Reading an antibody interface on an NTF2 fold protein

A leucine stands out from a helix otherwise rich in charged residues, offering a greasy foothold among lysines, glutamates and an arginine. It belongs to our target, an NTF2 fold immunity protein domain-containing protein from Pseudomonas, and the binder designed against it is an antibody Fv. Nothing here has been tested at the bench: all structures and effects on binding are computed predictions.

Target sequence: MTDKEVSLRALKNVNEFMAEMNSWEAEFFKVRKESLAGGGDDPAIKASFGGRLEKILNKFALKDKSNFGRLIDLGCVNPPTYDPQSDVIEVISVSGDEVVFQIQQTVGVEVTSRIVMVCKAGEWKIKKKESLGYDDKWKRSPL

Starting design: VH: QITLKESGPTLVKPTQTLTLTCTFSGFSLATDDVAGSWIRQPPGKALEWLALIYSSDATINNPSLKSRLTVTKDTSKNQVVLTMTNMDPVDTATYYCARVDDVKGFDYWGQGTLVTVSS VL: DIQMTQSPSSLSTSVGDRVTITCRASQGVAFLLAWYQQKPGKAPKLLIYEADKLESGVASRFSGSGSGTDFTFTISSLQPEDVATYFCQQYLNTPWTFGQGTKLEIK

Predicted structure:
């Protein structure tokens, strides 16, 4: 595969990941907010959304304590962590089996992050995510 | 071979909801890992991308149209459906469906359907 | 949104001439740039993808080059059947966006 073809296959996967995570997080935030207003945090809701998150992470990411960290403290934010409609993607580097994308949020907190994609067994998966800290240093981040 | 065909109304009144269906032939939305997309072209103007839907049912909509758009998929009929609420005369355009190829962008297009929004 | 600006808006030239159309992106799009041909009353047809790769079945007189923000589409020797409007399109960042088009005519 050429470096261009490698980038396009990795880009499709990161875009799809972002879209799935956006949908999951937005729905979870809405449902959880309504549940708390009704007098309690429903364990069935957390179990359902935790299961859905695990399916997304298994599909798109290498199994890693940091990558899967949101399953431990199952949380959600608004606006969502990923927004393919407004986030800006830049291709930082491409090699035969690794692609690095930089993702700039343009709404909300406006975090800059980098997602490293790797090809394993013919499939492009997220190896790691790093976010740019206030001190301008990259720090490992959960997905 | 691979073909895409748009179907739906050609005349819509302001404030009504438009529903367009794209029927795919020559490949399967159920088994092939491809995305469907909608694009429109007002008469004499540039193409405007509207939305896409992945094989997973995840969607990305053009933020300029906000919550007016809904894209769904019926894999049993090999169809992608666009719903657009609160139509206005400025939405008069030819509406195309297209297939998204991972490498090539929009590699196959339907022939388009002109939708006129007028009283 | 990434704006795509084409130049020229229209072009009239002779059969056999070399045609050059440019496309400028407001932000870098790497090589994720396609060129389409659209004849009156027809859907766009993909000609070039990945900035410089020719789609299957497309005549070899069509070519593309560039990366980042500046892209060029070339017809090496214009033929009568090449009368159409030509569009660039970036597909790195959603919303995916098109140039306004270049209308090509023969004198």
């Amino acid at each position: 595969m050429t470096d261009k073809e490698v980038s396009l296959r990795a880009l499709k996967n990161v875009n799809e990941f972002m879209a799935e995570m956006n949908s999951w997080e937005a729905e979870f935030f809405k449902v959880r907010k309504e549940s708390l207003a009704g007098g309690g945090d429903d364990p069935a809701i957390k179990a359902s959304f935790g299961g859905r998150l695990e399916k997304i992470l298994n599909k798109f990411a290498l199994k890693d304590k940091s990558n899967f960290g949101r399953l431990i403290d199952l949380g959600c934010v608004n606006p969502p962590t990923y927004d393919p409609q407004s986030d800006v993607i830049e291709v930082i580097s491409v090699s035969g089996d690794e692609v690095v994308f930089q993702i700039q949020q343009t709404v909300g907190v406006e975090v800059t992050s980098r997602i490293v994609m790797v090809c394993k067994a013919g499939e492009w998966k997220i190896k790691k995510k790093e976010s740019l800290g206030y001190d301008d240093k990259w720090k490992r981040s959960p997905l | 071979q691979i073909t895409l065909k748009e179907s739906g109304p050609t005349l819509v009144k302001p404030t009504q909801t438009l529903t367009l269906t794209c029927t795919f032939s020559g490949f399967s939305l159920a088994t092939d890992d491809v995305a469907g997309s909608w694009i429109r072209q007002p008469p004499g103007k540039a193409l405007e991308w509207l939305a896409l839907i992945y094989s997973s049912d995840a969607t990305i909509n053009n933020p300029s149209l906000k919550s007016r758009l809904t894209v769904t998929k019926d894999t049993s009929k090999n169809q992608v459906v666009l719903t657009m609420t609160n139509m206005d005369p400025v939405d008069t355009a030819t509406y195309y469906c297209a297939r998204v190829d991972d490498v090539k962008g929009f590699d196959y297009w339907g022939q388009g359907t002109l939708v006129t929004v007028s009283s | 949104d990434i704006q795509m600006t084409q130049s020229p808006s229209s072009l009239s030239t002779s059969v056999g001439d070399r045609v050059t159309i440019t496309c400028r992106a407001s932000q870098g799009v790497a090589f994720l740039l396609a060129w389409y041909q659209q004849k009156p009353g027809k859907a766009p047809k993909l000609l070039i993808y990945e900035a410089d790769k020719l789609e299957s079945g497309v005549a070899s007189r069509f070519s593309g080059s560039g990366s980042g923000t500046d892209f060029t589409f070339t017809i090496s020797s214009l033929q009568p059947e090449d009368v159409a409007t030509y569009f660039c399109q970036q597909y790195l960042n959603t919303p995916w966006t098109f140039g306004q088009g270049t209308k090509l005519e023969i004198k």

VH and VL are the binder's heavy and light chains, each numbered sequentially rather than by an antibody convention. In the starting model, that leucine, target Leu8, is surrounded by VL Phe31, Leu32, Glu50 and Tyr91 and by VH Val103. The binder's CDR-H2 loop lies further along the helix, over target Asn15, Glu16, Ala19 and Glu20, while CDR-L3 reaches a loop and strand running from target Pro84 to Ile89. Each mutant is compared with the template, the best design up to that point.

1. What does L32K, a lysine for a leucine in CDR-L1 of VL, do? Prediction: a large loss. VL Leu32 rests against target Leu8, whereas the lysine mutant cannot be placed reliably on the target. A likely reason is the cost of bringing a charge into the hydrophobic cluster around that residue. The starting design remains the template.

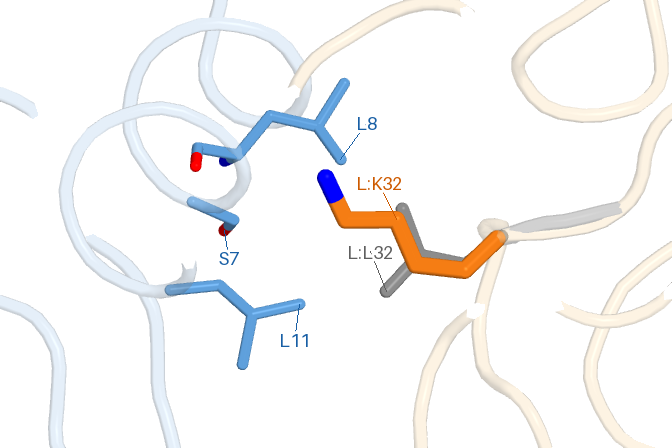
VL L32K is overlaid on the template's pose near target Ser7, Leu8 and Leu11, with the old side chain gray, the new one orange and target residues blue. Dashes in these pictures mark polar contacts in a single prediction; only those that persist from model to model count as bonds in the text.

2. How does the shorter side chain of VL L92V fare in CDR-L3? Prediction: it ranks far lower. VL Leu92 touches target Leu11 and Ile89, spanning helix and strand, and with valine no dependable complex emerges. Valine is still hydrophobic, but its shorter reach and its branching next to the backbone may not suit this loop. Leucine stays.

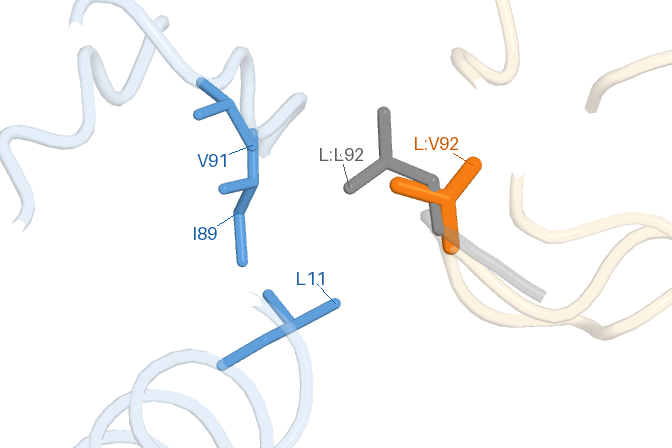
VL L92V is shown with target Leu11, Ile89 and Val91.

3. What happens with VH Y54M, in CDR-H2? Prediction: the mutant is expected to bind much worse. The ring of VH Tyr54 lies against target Asn15 and Glu16, while the methionine version has no convincing binding mode. A flexible chain probably cannot replace the flat, rigid surface that a ring presents to the helix. The substitution is dropped.

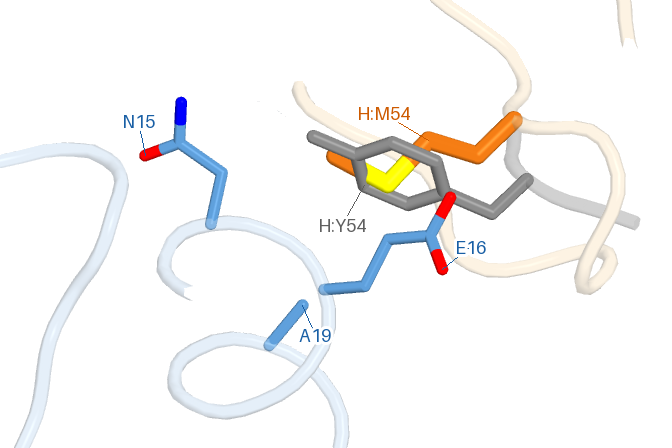
VH Y54M is shown with target Asn15, Glu16 and Ala19.

4. What about VH Y54F at the same position? Prediction: it ranks higher. Phenylalanine keeps the contacts with target Asn15 and Glu16, suggesting that the ring matters and the hydroxyl is dispensable. Elsewhere, VH Asp102 gains contact with target Arg9, VL Glu50 gains a hydrogen bond to the backbone of target Glu5, and VL Phe31 loses touch with target Leu8. This mutant becomes the template.

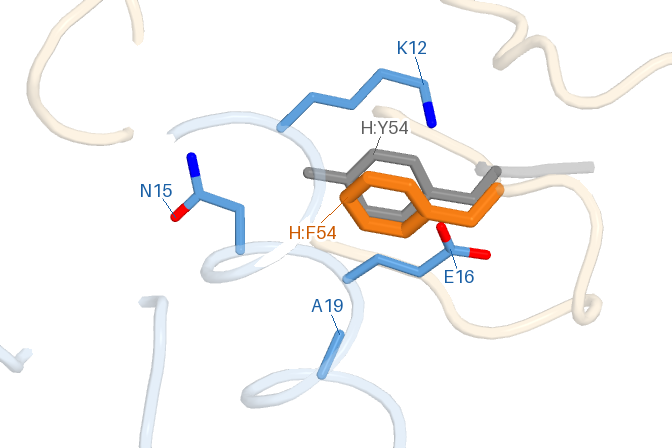
VH Y54F is shown with target Lys12, Asn15, Glu16 and Ala19.

5. What follows when VH D102V removes a charge from CDR-H3? Prediction: essentially no change. VH Asp102 lies against target Arg9 and Lys12, with a salt bridge and a backbone hydrogen bond to the arginine. Valine keeps only the packing. Meanwhile VH Asp33 forms a salt bridge with target Arg9 and no longer sits near the like charge of target Glu16, and VH Phe54 reaches target Lys12. These shifts may cancel out, and the template keeps its aspartate.

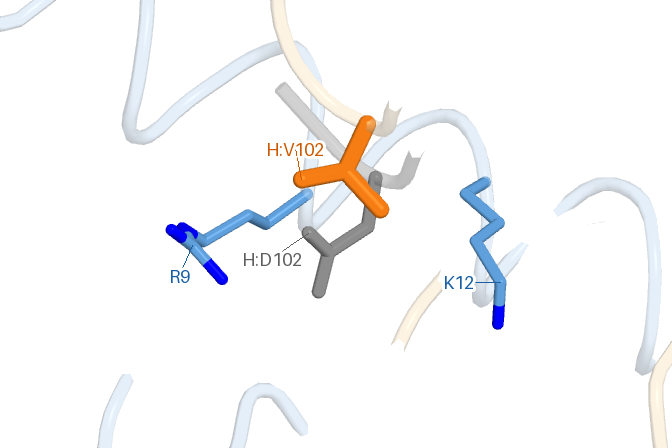
VH D102V is shown with target Arg9 and Lys12.

6. How does VL N93M affect CDR-L3? Prediction: it is very harmful. VL Asn93 sits against target Ile89 and hydrogen bonds to its backbone, but the mutant yields no trustworthy arrangement. Methionine lacks the amide that pairs so well with an exposed strand edge, which plausibly explains the loss. Asparagine is retained.

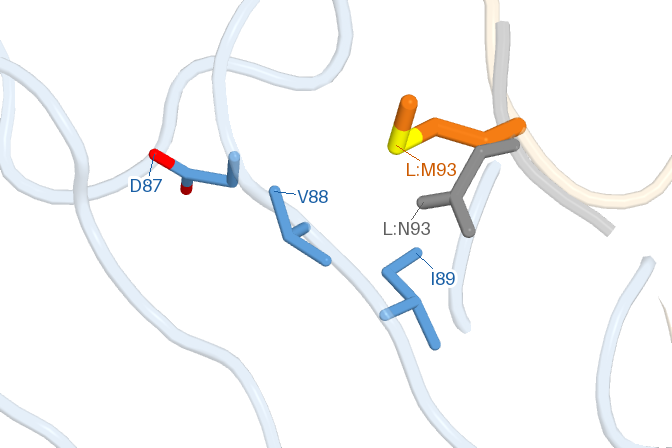
VL N93M is shown with target Asp87, Val88 and Ile89.

7. What does a positive charge do in CDR-H2, as VH F54R? Prediction: the mutant falls far below the template. Arginine could in principle pair with target Glu16, yet the ring's contacts with target Asn15 and Glu16 give way to an uncertain placement. Taken with the methionine result, this points to a need for an aromatic ring. Phenylalanine stays.

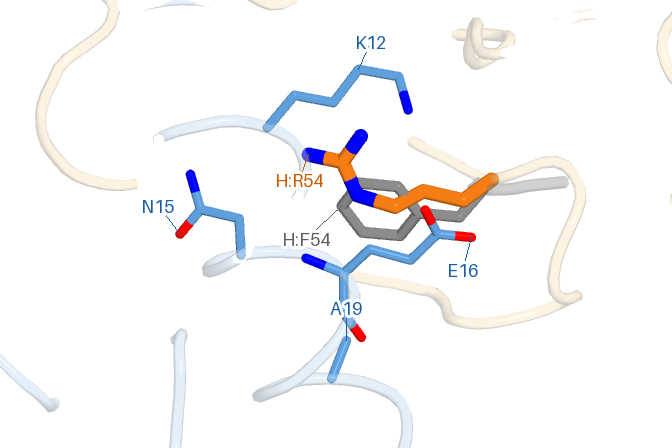
VH F54R is overlaid on the template's pose near target Lys12, Asn15, Glu16 and Ala19.

8. And a negative charge in CDR-L1, as VL F31E? Prediction: a large loss in modelled binding. VL Phe31 leans on target Lys4. Although glutamate is complementary in charge, the mutant has no well-defined position on the target. Covering the lysine's hydrocarbon stem may be worth more here than attracting its tip. The template is unchanged.

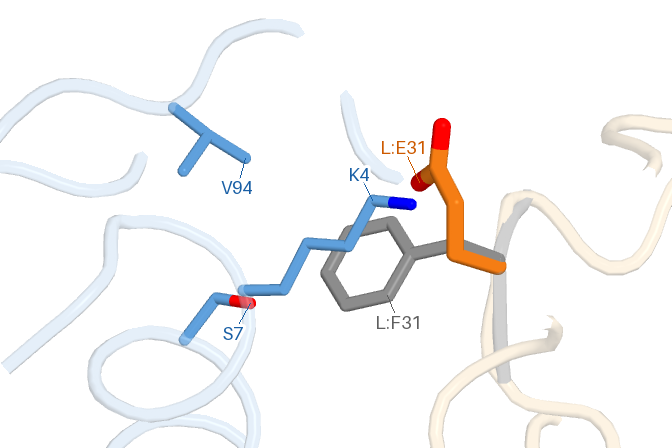
VL F31E is overlaid on the template's pose near target Lys4, Ser7 and Val94.

9. Where does VH S55R, in CDR-H2, rank? Prediction: about level with the template. VH Ser55 only grazes target Glu16, and arginine does no more. The position appears peripheral enough to accept a long, charged side chain without profiting from it. Serine is kept.

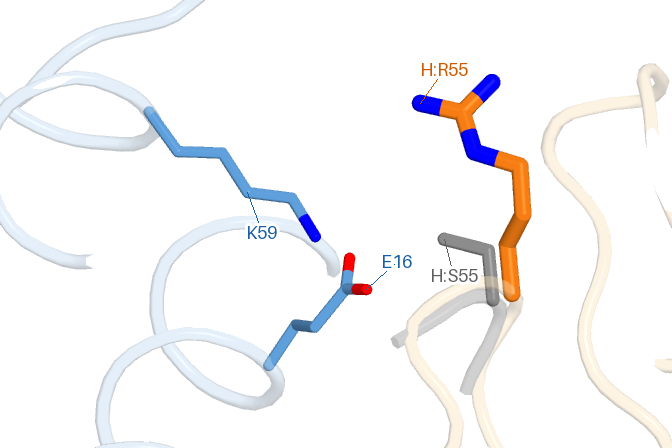
VH S55R is shown with target Glu16 and Lys59.

10. What comes of adding a ring to CDR-H2 with VH A58Y? Prediction: it ranks much lower. The methyl group of VH Ala58 nestles against target Ala19 and Glu20. With tyrosine the complex is too uncertain to read, perhaps because there is no room for a ring so near the helix. Alanine remains.

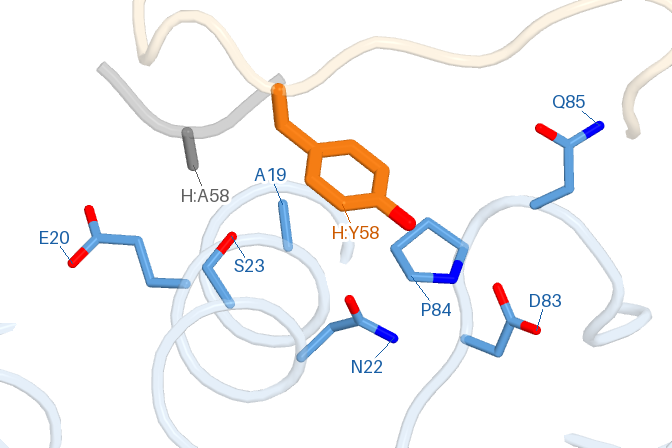
VH A58Y is shown with target residues including Ala19, Glu20, Ser23 and Pro84.

11. What is the effect of VH I60V, also in CDR-H2? Prediction: this mutant should bind far worse. VH Ile60 bridges target Ala19 on the helix and Pro84 on the loop, but valine reaches only the proline. VL Glu50 also loses its hydrogen bond to target Glu5. A backbone hydrogen bond from VH Asn61 to target Gln85 appears, as does contact between VL Phe31 and target Leu8, but they do not compensate. The extra carbon's reach seems important, and isoleucine stays.

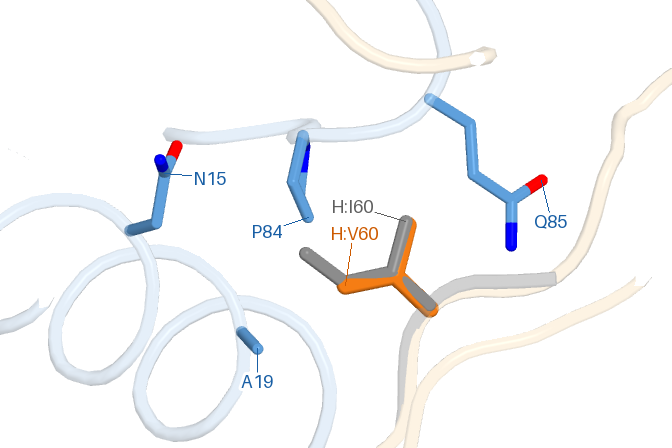
VH I60V is shown with target Asn15, Ala19, Pro84 and Gln85.

12. How does VL L32A, a small side chain in CDR-L1, compare? Prediction: a gain. Alanine hardly reaches target Leu8, which the leucine contacted, but neighboring VL Phe31 now settles onto target Ser7 and Leu8. VL Leu92 loses its contacts with target Leu11 and Ile89, and VL Glu50 its hydrogen bond to target Glu5, so contacts alone do not clearly explain the result. Alanine may make room for the adjacent ring without the charge that lysine brings. VL L32A joins VH Y54F in the template.

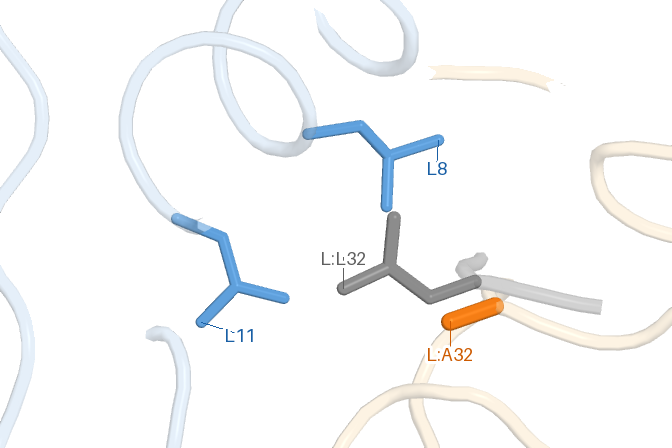
VL L32A is shown with target Leu8 and Leu11.

13. What does VH D102F do in CDR-H3? Prediction: it is helpful. In this template VH Asp102 contacts target Lys12, and phenylalanine does the same, while VL Glu50 gains a backbone hydrogen bond to target Lys4. Valine made little difference here, albeit in an earlier template, so the benefit may come from a broad ring covering the lysine's stem more than from removing the charge. The substitution is carried forward.

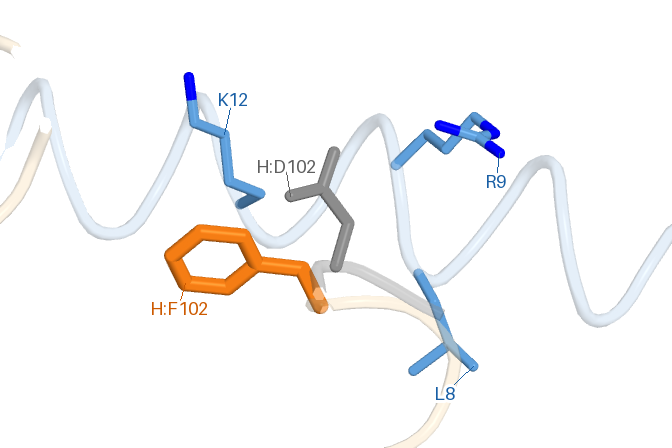
VH D102F is shown with target Leu8, Arg9 and Lys12.

14. How does CDR-L2 respond to VL E50L? Prediction: the change is harmless, with no clear gain. Like glutamate, leucine lies against target Lys4 and Leu8 and keeps the backbone hydrogen bond to the lysine, though VH Val103 loses contact with target Leu8. The charge at this position seems to matter little. The template retains glutamate.

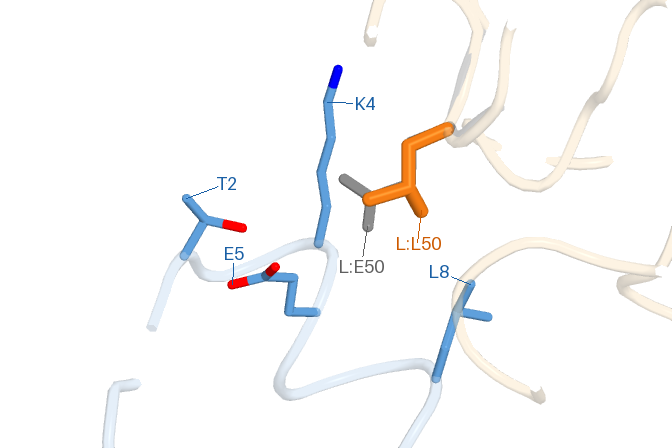
VL E50L is shown with target Thr2, Lys4, Glu5 and Leu8.

The best design overall is mutant 13, which combines VH Y54F, VL L32A and VH D102F. It ranks far higher than the start, and its interface is predicted with confidence.

Final design: VH: QITLKESGPTLVKPTQTLTLTCTFSGFSLATDDVAGSWIRQPPGKALEWLALIFSSDATINNPSLKSRLTVTKDTSKNQVVLTMTNMDPVDTATYYCARVDFVKGFDYWGQGTLVTVSS VL: DIQMTQSPSSLSTSVGDRVTITCRASQGVAFALAWYQQKPGKAPKLLIYEADKLESGVASRFSGSGSGTDFTFTISSLQPEDVATYFCQQYLNTPWTFGQGTKLEIK

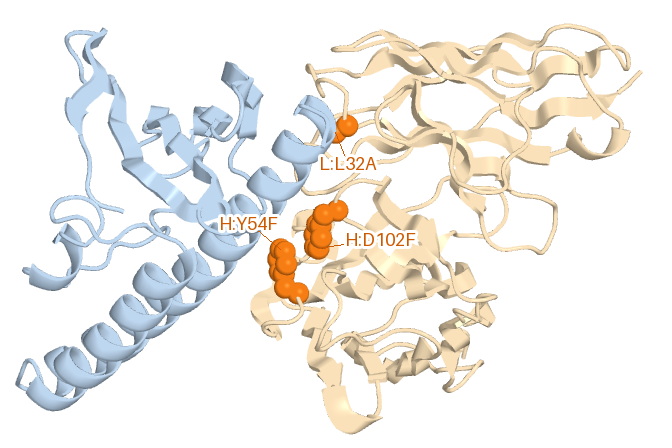
The whole final complex is shown with the target pale blue, the binder pale orange and the side chains that differ from the start as orange spheres.

Against this target, the predictions favor aromatic rings laid along the helix: VL Phe31 over target Lys4, Ser7 and Leu8, VH Phe102 on target Lys12, and VH Phe54 across target Lys12, Asn15 and Glu16. They also favor the full reach of VH Ile60 between target Ala19 and Pro84, and the amide of VL Asn93 at the backbone of target Ile89. Alanine is the best residue tried at VL position 32 and VH position 58. Leucine is preferred to valine at VL position 92, even though its original contacts are absent from the final model.

The final model keeps salt bridges from VH Asp33 to target Lys12 and from VL Asp52 to target Lys4, though no mutant tests them, and VH position 55 and VL position 50 tolerate the changes tried. The predictions argue against placing a charge at VL position 32, adding bulk at VH position 58, or trading an interface ring for a flexible or charged side chain, even when an opposite charge lies nearby on the target.